# Shaping a nanobody against a bacterial lipoyl-binding domain

The target, a bacterial protein containing a lipoyl-binding domain: MSLIEVRVTFQTFEAEKAEAKFKVLKILVSAGQHVRKDEALFEIETEKATFDFESPADGAVKEIFLKEDPEQEHPHGTTFCTIEVSP

The starting nanobody (VHH): QVQLQESGGGLVQAGGSLRLSCAASGTISKVYVMGWYRQAPGKERELVAGINIYLIAEYADSVKSRFTISRDNAKNTVYLQMNSLKPEDTAVYYCAARLASDLKTIYWGQGTQVTVSS

Predicted starting complex, target first:
Amino acid sequence: MSLIEVRVTFQTFEAEKAEAKFKVLKILVSAGQHVRKDEALFEIETEKATFDFESPADGAVKEIFLKEDPEQEHPHGTTFCTIEVSP
Amino acid sequence: QVQLQESGGGLVQAGGSLRLSCAASGTISKVYVMGWYRQAPGKERELVAGINIYLIAEYADSVKSRFTISRDNAKNTVYLQMNSLKPEDTAVYYCAARLASDLKTIYWGQGTQVTVSS
Repeated sequence: MSLIEVRVTFQTFEAEKAEAKFKVLKILVSAGQHVRKDEALFEIETEKATFDFESPADGAVKEIFLKEDPEQEHPHGTTFCTIEVSP
Repeated sequence: QVQLQESGGGLVQAGGSLRLSCAASGTISKVYVMGWYRQAPGKERELVAGINIYLIAEYADSVKSRFTISRDNAKNTVYLQMNSLKPEDTAVYYCAARLASDLKTIYWGQGTQVTVSS
């Protein structure tokens, strides 16, 4: 078993967008919930639009670090949650 | 694994406009970054513009005020609106993509010729 961090990153081809920020609009999962790869975990808002941010892996959500708050901005790289992945 | 189909290239007079499109297919993985590189004869392939699934874009300095990249996530399609075209924009334009399954690999289209005459 391994624990991975679900970080919100805004990668492009040749630039890291470290100044990019996001807000958490909705949290769609709970601690202890099993999720599949590409399952929506939470809804984010960026400067341009609103999107579901999806799980990078199959596993169980262990800890959620962010709260729903449409006024709170978070920087690039902020960890949303951890997922326990079975090998 | 992923197939990239470009369209929209051609011949245009300086000052004119073209719109490029590229659709990605053949993958179940999310297409995280899409965009365009270009290569003129005798030159290295260079980034023109890229856009990620959160619609955050990057541009080469030489095109920043003239080109606009956009994407439709539902269609896995990226668009490049090219305005105020100059002869130095003449190149083969290659669609490029990164998949969520492997963020280190860039996949390439076949290329479409853009020719800007003076």

The site included a target loop stretch from T9 to K17 and strand residues F51 to E54. In the starting design, the binder's framework and all three CDRs converged on target F13, while CDR2 also lay against target F10, K17, F51 and F53.

All structures and binding effects here were computed, not measured. Numbering is sequential along each chain and follows no antibody scheme. Every swap was made in the binder, and each mutant was built from and compared with the incumbent, the best design up to that point.

## 1. V33L, G35F and G50I

Our calculations indicated that V33L and G35F in CDR1, with G50I in CDR2, disfavored complex formation. Binder V33 had rested on target T12 and F13, and both glycines had grazed F13. The mutant could not be placed reliably. Three larger side chains may have crowded the space for that ring, though none was tested alone.

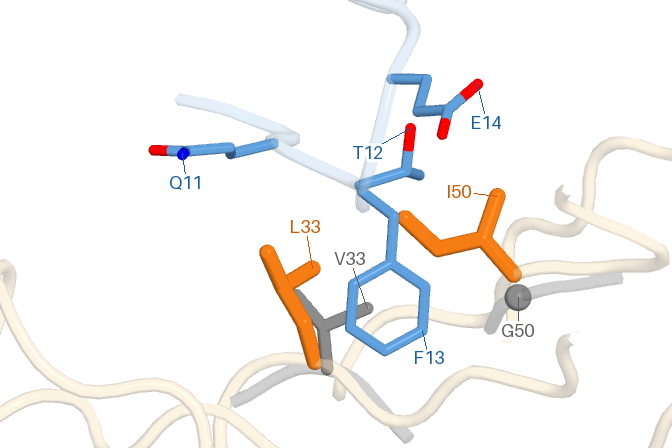
V33L and G50I laid onto the earlier pose near target T12 and F13, with old side chains gray, new ones orange and target residues blue. Dashes in these pictures mark polar contacts in a single prediction; some don't hold up in repeat predictions, and the text doesn't count them.

## 2. S101A

The predicted interaction was essentially unaffected by S101A in CDR3. The serine had only brushed target K37, and alanine made no lasting contact, so the hydroxyl apparently contributed little. The incumbent stayed.

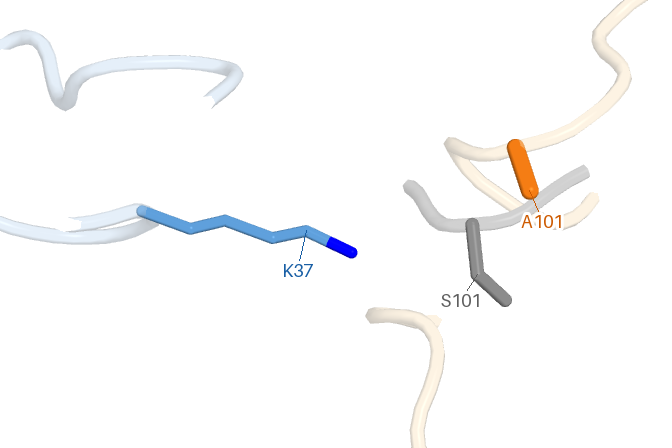
S101A beside target K37.

## 3. Y54W

The Y54W mutant was modelled as a roughly equivalent binder and was not adopted. Both rings at this CDR2 position packed against target F10, F51 and F53, and binder N52 gained contact with target T12. This aromatic patch seemed to accept a larger ring without rewarding it.

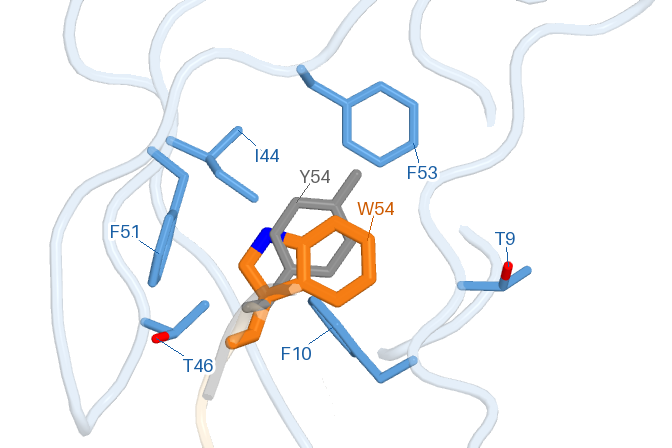
Y54W among target F10, F51 and F53.

## 4. Y54N

For Y54N, the prediction was a loss of affinity. No dependable pose emerged once the tyrosine against target F10, F51 and F53 was gone. Small, polar asparagine presumably could not cover a hydrophobic surface that had suited both tyrosine and tryptophan.

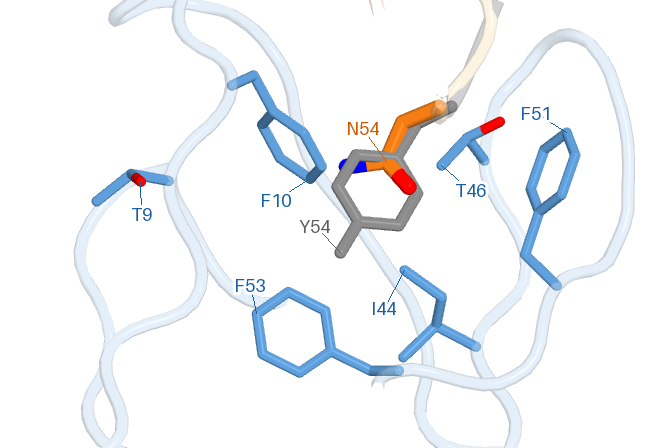
Y54N laid onto the earlier pose near target F10, F51 and F53.

## 5. V33W, I56M and A57D

Together, V33W, I56M and A57D were calculated to disfavor the complex. Binder V33 had touched target T12 and F13, I56 had touched target F10 and K17, and the backbone of A57 had hydrogen-bonded to K17. The mutant's placement was uncertain. Bulk at position 33 was again a suspect, but the swaps could not be separated.

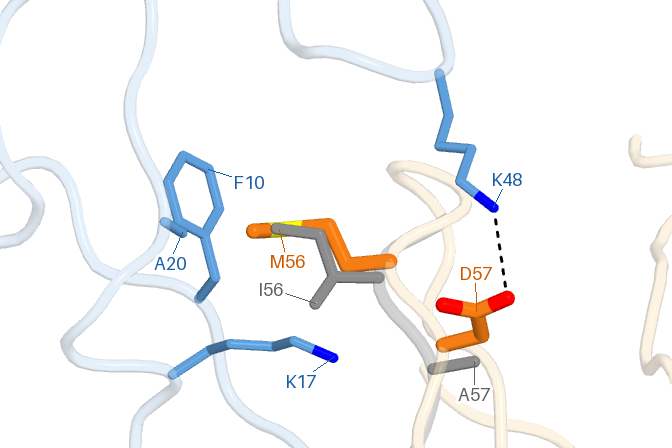
I56M and A57D near target F10, K17, A20 and K48.

## 6. I56F

The modelled interaction benefited from I56F in CDR2. Isoleucine had reached only target F10 and K17, whereas phenylalanine kept both and extended to target A20, T46, E47 and K48. Binder N52 also gained packing on target T12.

The likely reason was better coverage: a flat ring can lie against another aromatic and against the hydrocarbon stems of lysine and glutamate. This mutant became the incumbent.

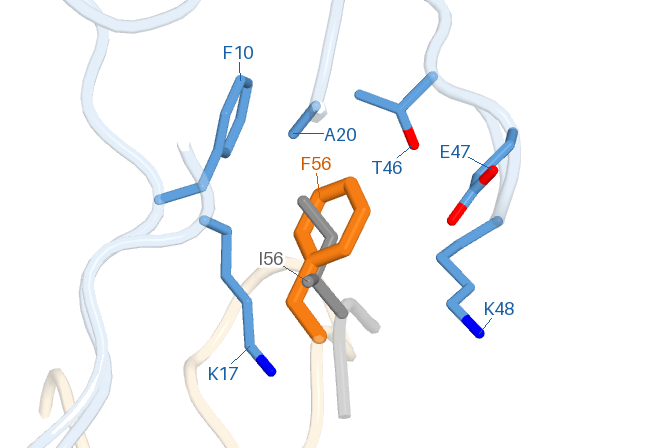
I56F among target F10, K17, A20, T46, E47 and K48.

## 7. N52W and F56Y

Set against the incumbent, the N52W and F56Y mutant was predicted to bind far more weakly, and it had no trustworthy pose. Binder N52 in CDR2 had hydrogen-bonded to the backbone of target F10 and Q11 and packed on T12. Tryptophan is much larger and lacks that side-chain amide, so it probably fitted poorly, though the new hydroxyl at position 56 could have contributed.

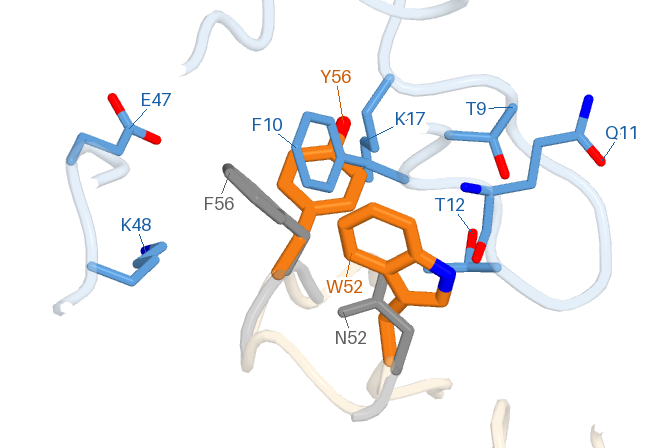
N52W and F56Y laid onto the earlier pose near target F10, Q11, T12 and K17.

## 8. K30R and R98V

For K30R with R98V, the predicted outcome was little change in affinity. In CDR1, arginine preserved the lysine's salt bridge to target E54, packed on it and added a hydrogen bond to the backbone of target D52. In CDR3, valine packed on target F13, where R98 had only skimmed T12 and F13. Binder N52 lost its bond to target F10. The new contacts brought no net advantage, and neither swap was kept.

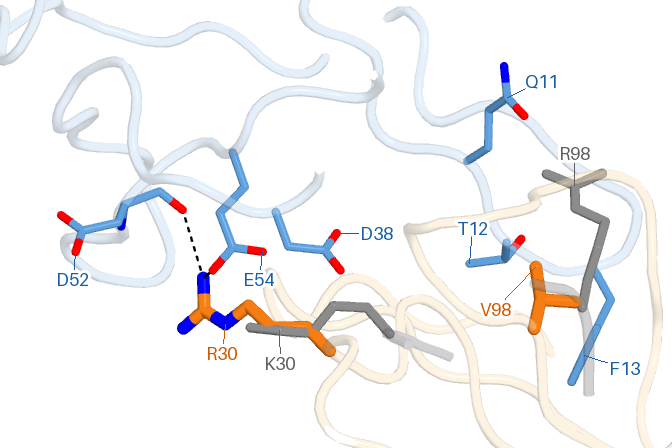
K30R and R98V with target T12, F13, D52 and E54.

## 9. K30S, Y54F and I106L

Our calculations indicated that K30S, Y54F and I106L together disfavored binding. Serine reduced the salt bridge with target E54 to a hydrogen bond. Phenylalanine kept the tyrosine's packing on target F10, I44, F51 and F53, and leucine in CDR3 met target F13 more fully. Elsewhere, binder L55 lost target F51 and binder F56 lost target T46. The missing charge or the looser CDR2 might have been responsible.

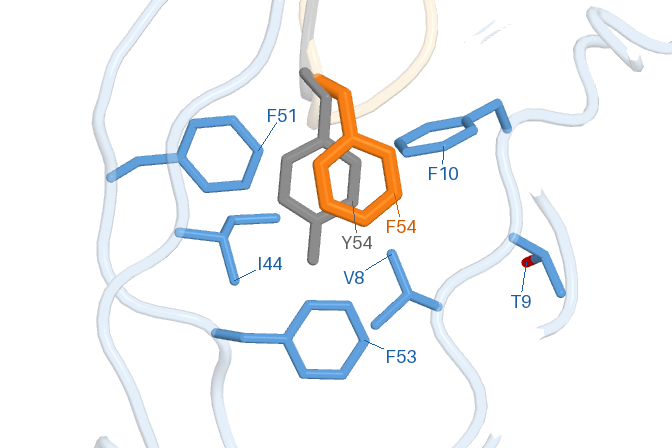
Y54F among target F10, I44, F51 and F53.

## 10. E58W

The computed interaction suffered greatly from E58W in CDR2, which left no reliable pose. The glutamate had packed on target T12 and F13 and hydrogen-bonded to T12 and the backbone of F13, E14 and A15. A carboxylate is well suited to accepting bonds from a loop's backbone amides. A bulky indole cannot do that and probably obstructed the loop.

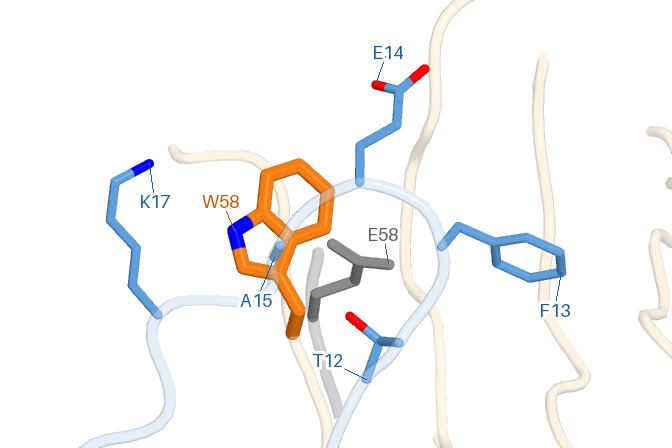
E58W beside target T12, F13, E14 and A15.

## 11. F56Y, A57T and E58D

The mutant with F56Y, A57T and E58D was a roughly equivalent binder in the model and was not adopted. Tyrosine retained the phenylalanine's contacts except target T46, and threonine kept the backbone bond to target K17. The shorter aspartate lost the glutamate's hydrogen bonds and packed only on target T12, while binder N52 lost contact with target F10 and T12.

The contacts did not explain this tolerance. It suggested that bulk, more than lost bonds, had hurt E58W, and that N52W had been the main liability in mutant 7.

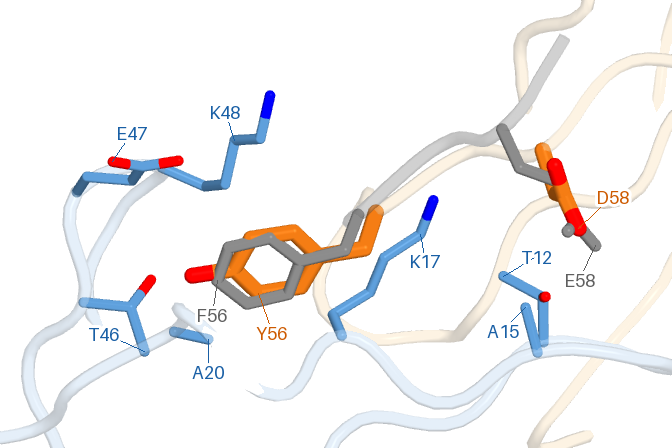
F56Y and E58D near target T12, A15, K17 and K48.

## 12. I53M and A100S

For I53M with A100S, a gain of affinity was predicted. In CDR2, methionine only grazed target F51, as isoleucine had. In CDR3, S100 hydrogen-bonded through its backbone to target K37, where alanine had made no steady contact. Binder Y32 and N52 lost bonds to the backbone of target T9 and F10, respectively. These modest changes did not clearly account for the gain, and both swaps entered the incumbent together.

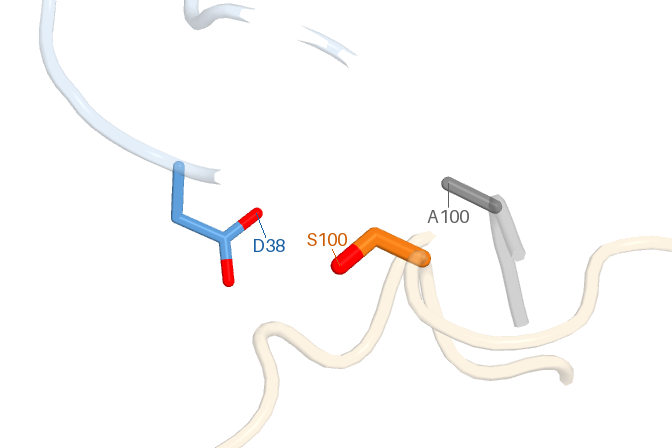
A100S near target D38.

## 13. L55F and F56L

Calculation indicated that L55F with F56L disfavored the complex. Position 55 packed on target K48 and F51 with either side chain. Leucine at 56, however, reached only target F10 and K17, giving up A20, T46, E47 and K48. This resembled the starting isoleucine and suggested that a ring next door could not replace one at 56.

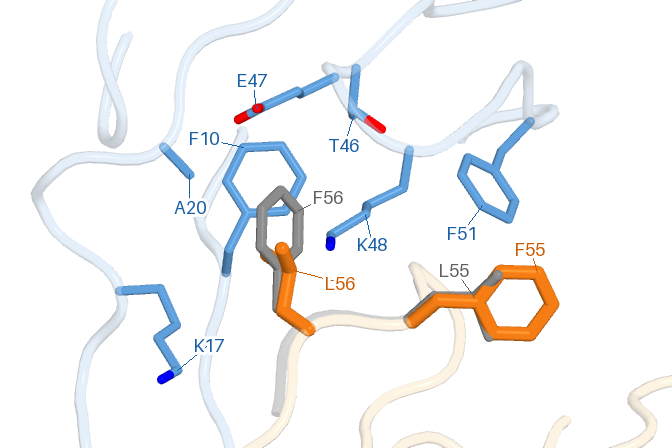
L55F and F56L near target F10, K17, K48 and F51.

## 14. G35E, N52H and F56Y

The predicted interaction suffered severely with G35E, N52H and F56Y, and no convincing pose remained. Binder G35 had sat just against target F13, and binder N52 had bonded to the backbone of target Q11. Since tyrosine at 56 had been tolerated in mutant 11, the likelier causes were a charge beside the F13 ring, a bulkier residue at 52, or both.

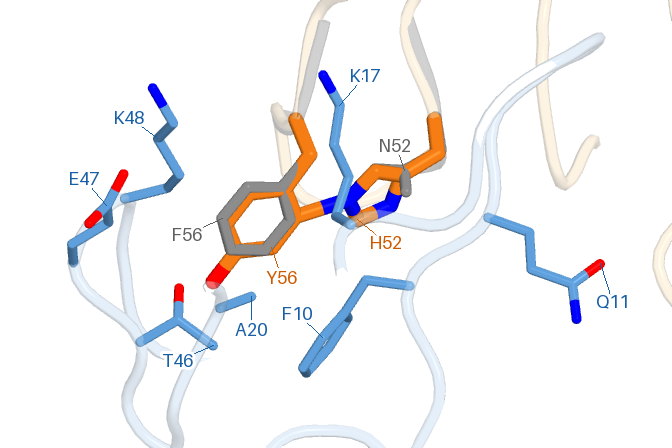
N52H and F56Y laid onto the earlier pose near target F10, Q11 and K17.

## 15. V31P, F56I and A57T

The V31P, F56I and A57T mutant was expected to be a far weaker binder and could not be positioned with confidence. Binder V31 in CDR1 had made no steady contact, and A57 had bonded to target K17 through its backbone. Losing the broad packing of F56 was a plausible cause, but an incomplete one, since the starting design had held a pose with isoleucine there.

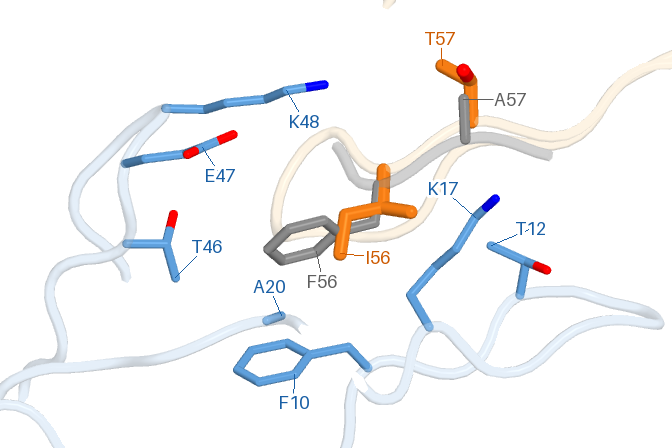
F56I and A57T near target F10, K17, A20 and K48.

## 16. A96L

For A96L in CDR3, the predicted outcome was a loss of affinity. Both side chains packed on target F13, and binder E58 even gained contact with target E14. The contacts alone did not explain the loss, although leucine may have overfilled the space around F13.

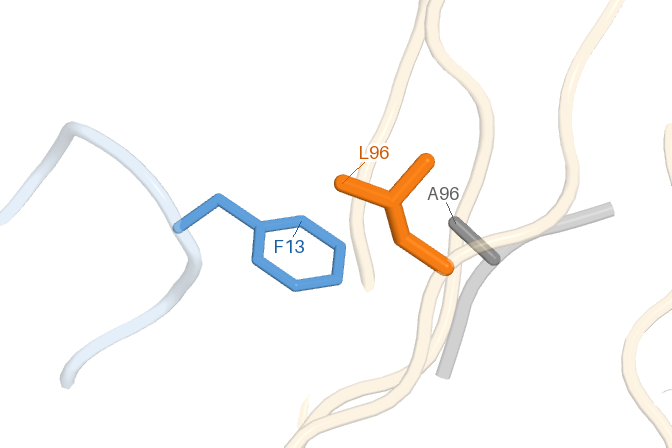
A96L against target F13.

## 17. V31P, A57T and L103G

Our calculations indicated that V31P, A57T and L103G favored complex formation. Positions 31 and 103 had no steady target contact before or after, and threonine retained the backbone bond to target K17. The gains appeared elsewhere: binder S29 hydrogen-bonded to and packed on target D38, and binder M53 packed on target E54.

Proline restricts a backbone and glycine frees it, so the loops may have settled differently. All three swaps joined the incumbent. Two had also appeared in mutant 15, which strengthened the case against F56I there.

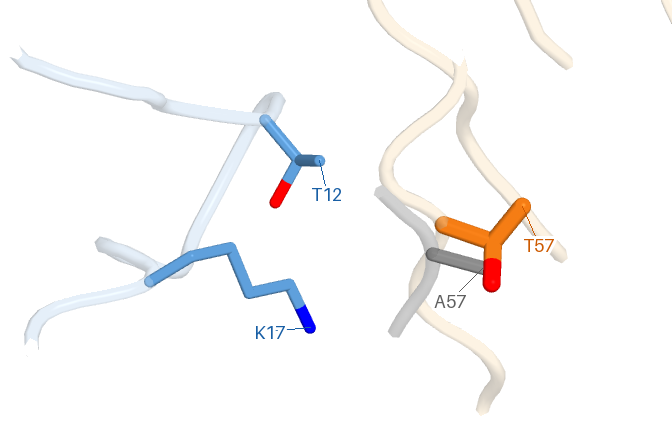
A57T near target T12 and K17.

## 18. K30H and F56W

The modelled interaction suffered with K30H and F56W. Histidine, usually uncharged at neutral pH, replaced the salt bridge to target E54 with a hydrogen bond. Tryptophan kept most of the phenylalanine's packing but lost target T46, and binder L55 lost target K48. Either swap could have mattered, though the lost salt bridge echoed mutant 9.

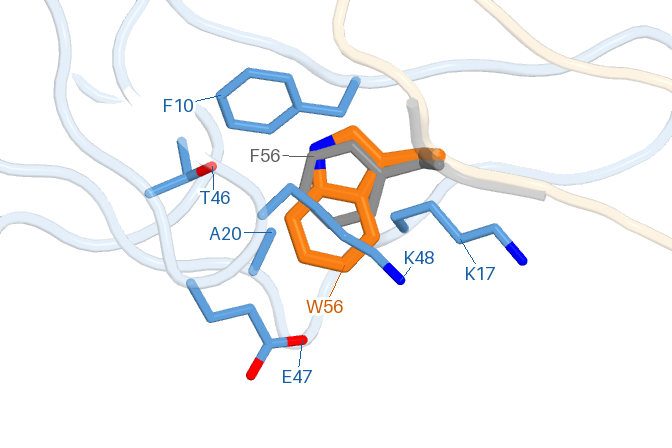
F56W among target F10, K17, A20, T46, E47 and K48.

## The resulting design

Mutant 17 was the best overall, carrying V31P, I53M, I56F, A57T, A100S and L103G. It was predicted to bind far better than the starting design, with a confidently modelled interface.

Its sequence: QVQLQESGGGLVQAGGSLRLSCAASGTISKPYVMGWYRQAPGKERELVAGINMYLFTEYADSVKSRFTISRDNAKNTVYLQMNSLKPEDTAVYYCAARLSSDGKTIYWGQGTQVTVSS

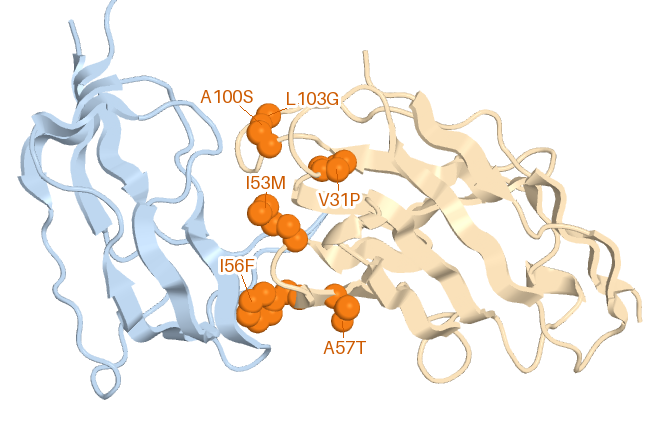
The whole final complex, with the target pale blue, the binder pale orange and the side chains that differ from the start as orange spheres.

## What the target wants

The predictions favored two aromatic residues in CDR2. Binder position 54 needed a ring against target F10, F51 and F53, with tyrosine and tryptophan about equal. Position 56 did best with phenylalanine reaching from target F10 and K17 to A20 and T46 through K48, the only gain traced to a single swap. Tyrosine there was tolerated in one combination.

Around target F13, the models favored leaving room. Binder V33, Y37, L47 and A96 packed on that ring, and mutants that enlarged positions 33, 35, 50 or 96 fared worse, although only A96L was tested alone.

Among the polar contacts, the predictions favored compact N52 against the target Q11 backbone, an acidic residue at binder position 58 beside target T12, and lysine or arginine at binder position 30 facing target E54. Binder position 57 bonded to target K17 through its backbone and accepted alanine or threonine. On this evidence, a design should avoid bulky rings at 52 and 58, a small polar residue at 54, an aliphatic side chain at 56 and, more tentatively, loss of the positive charge at 30.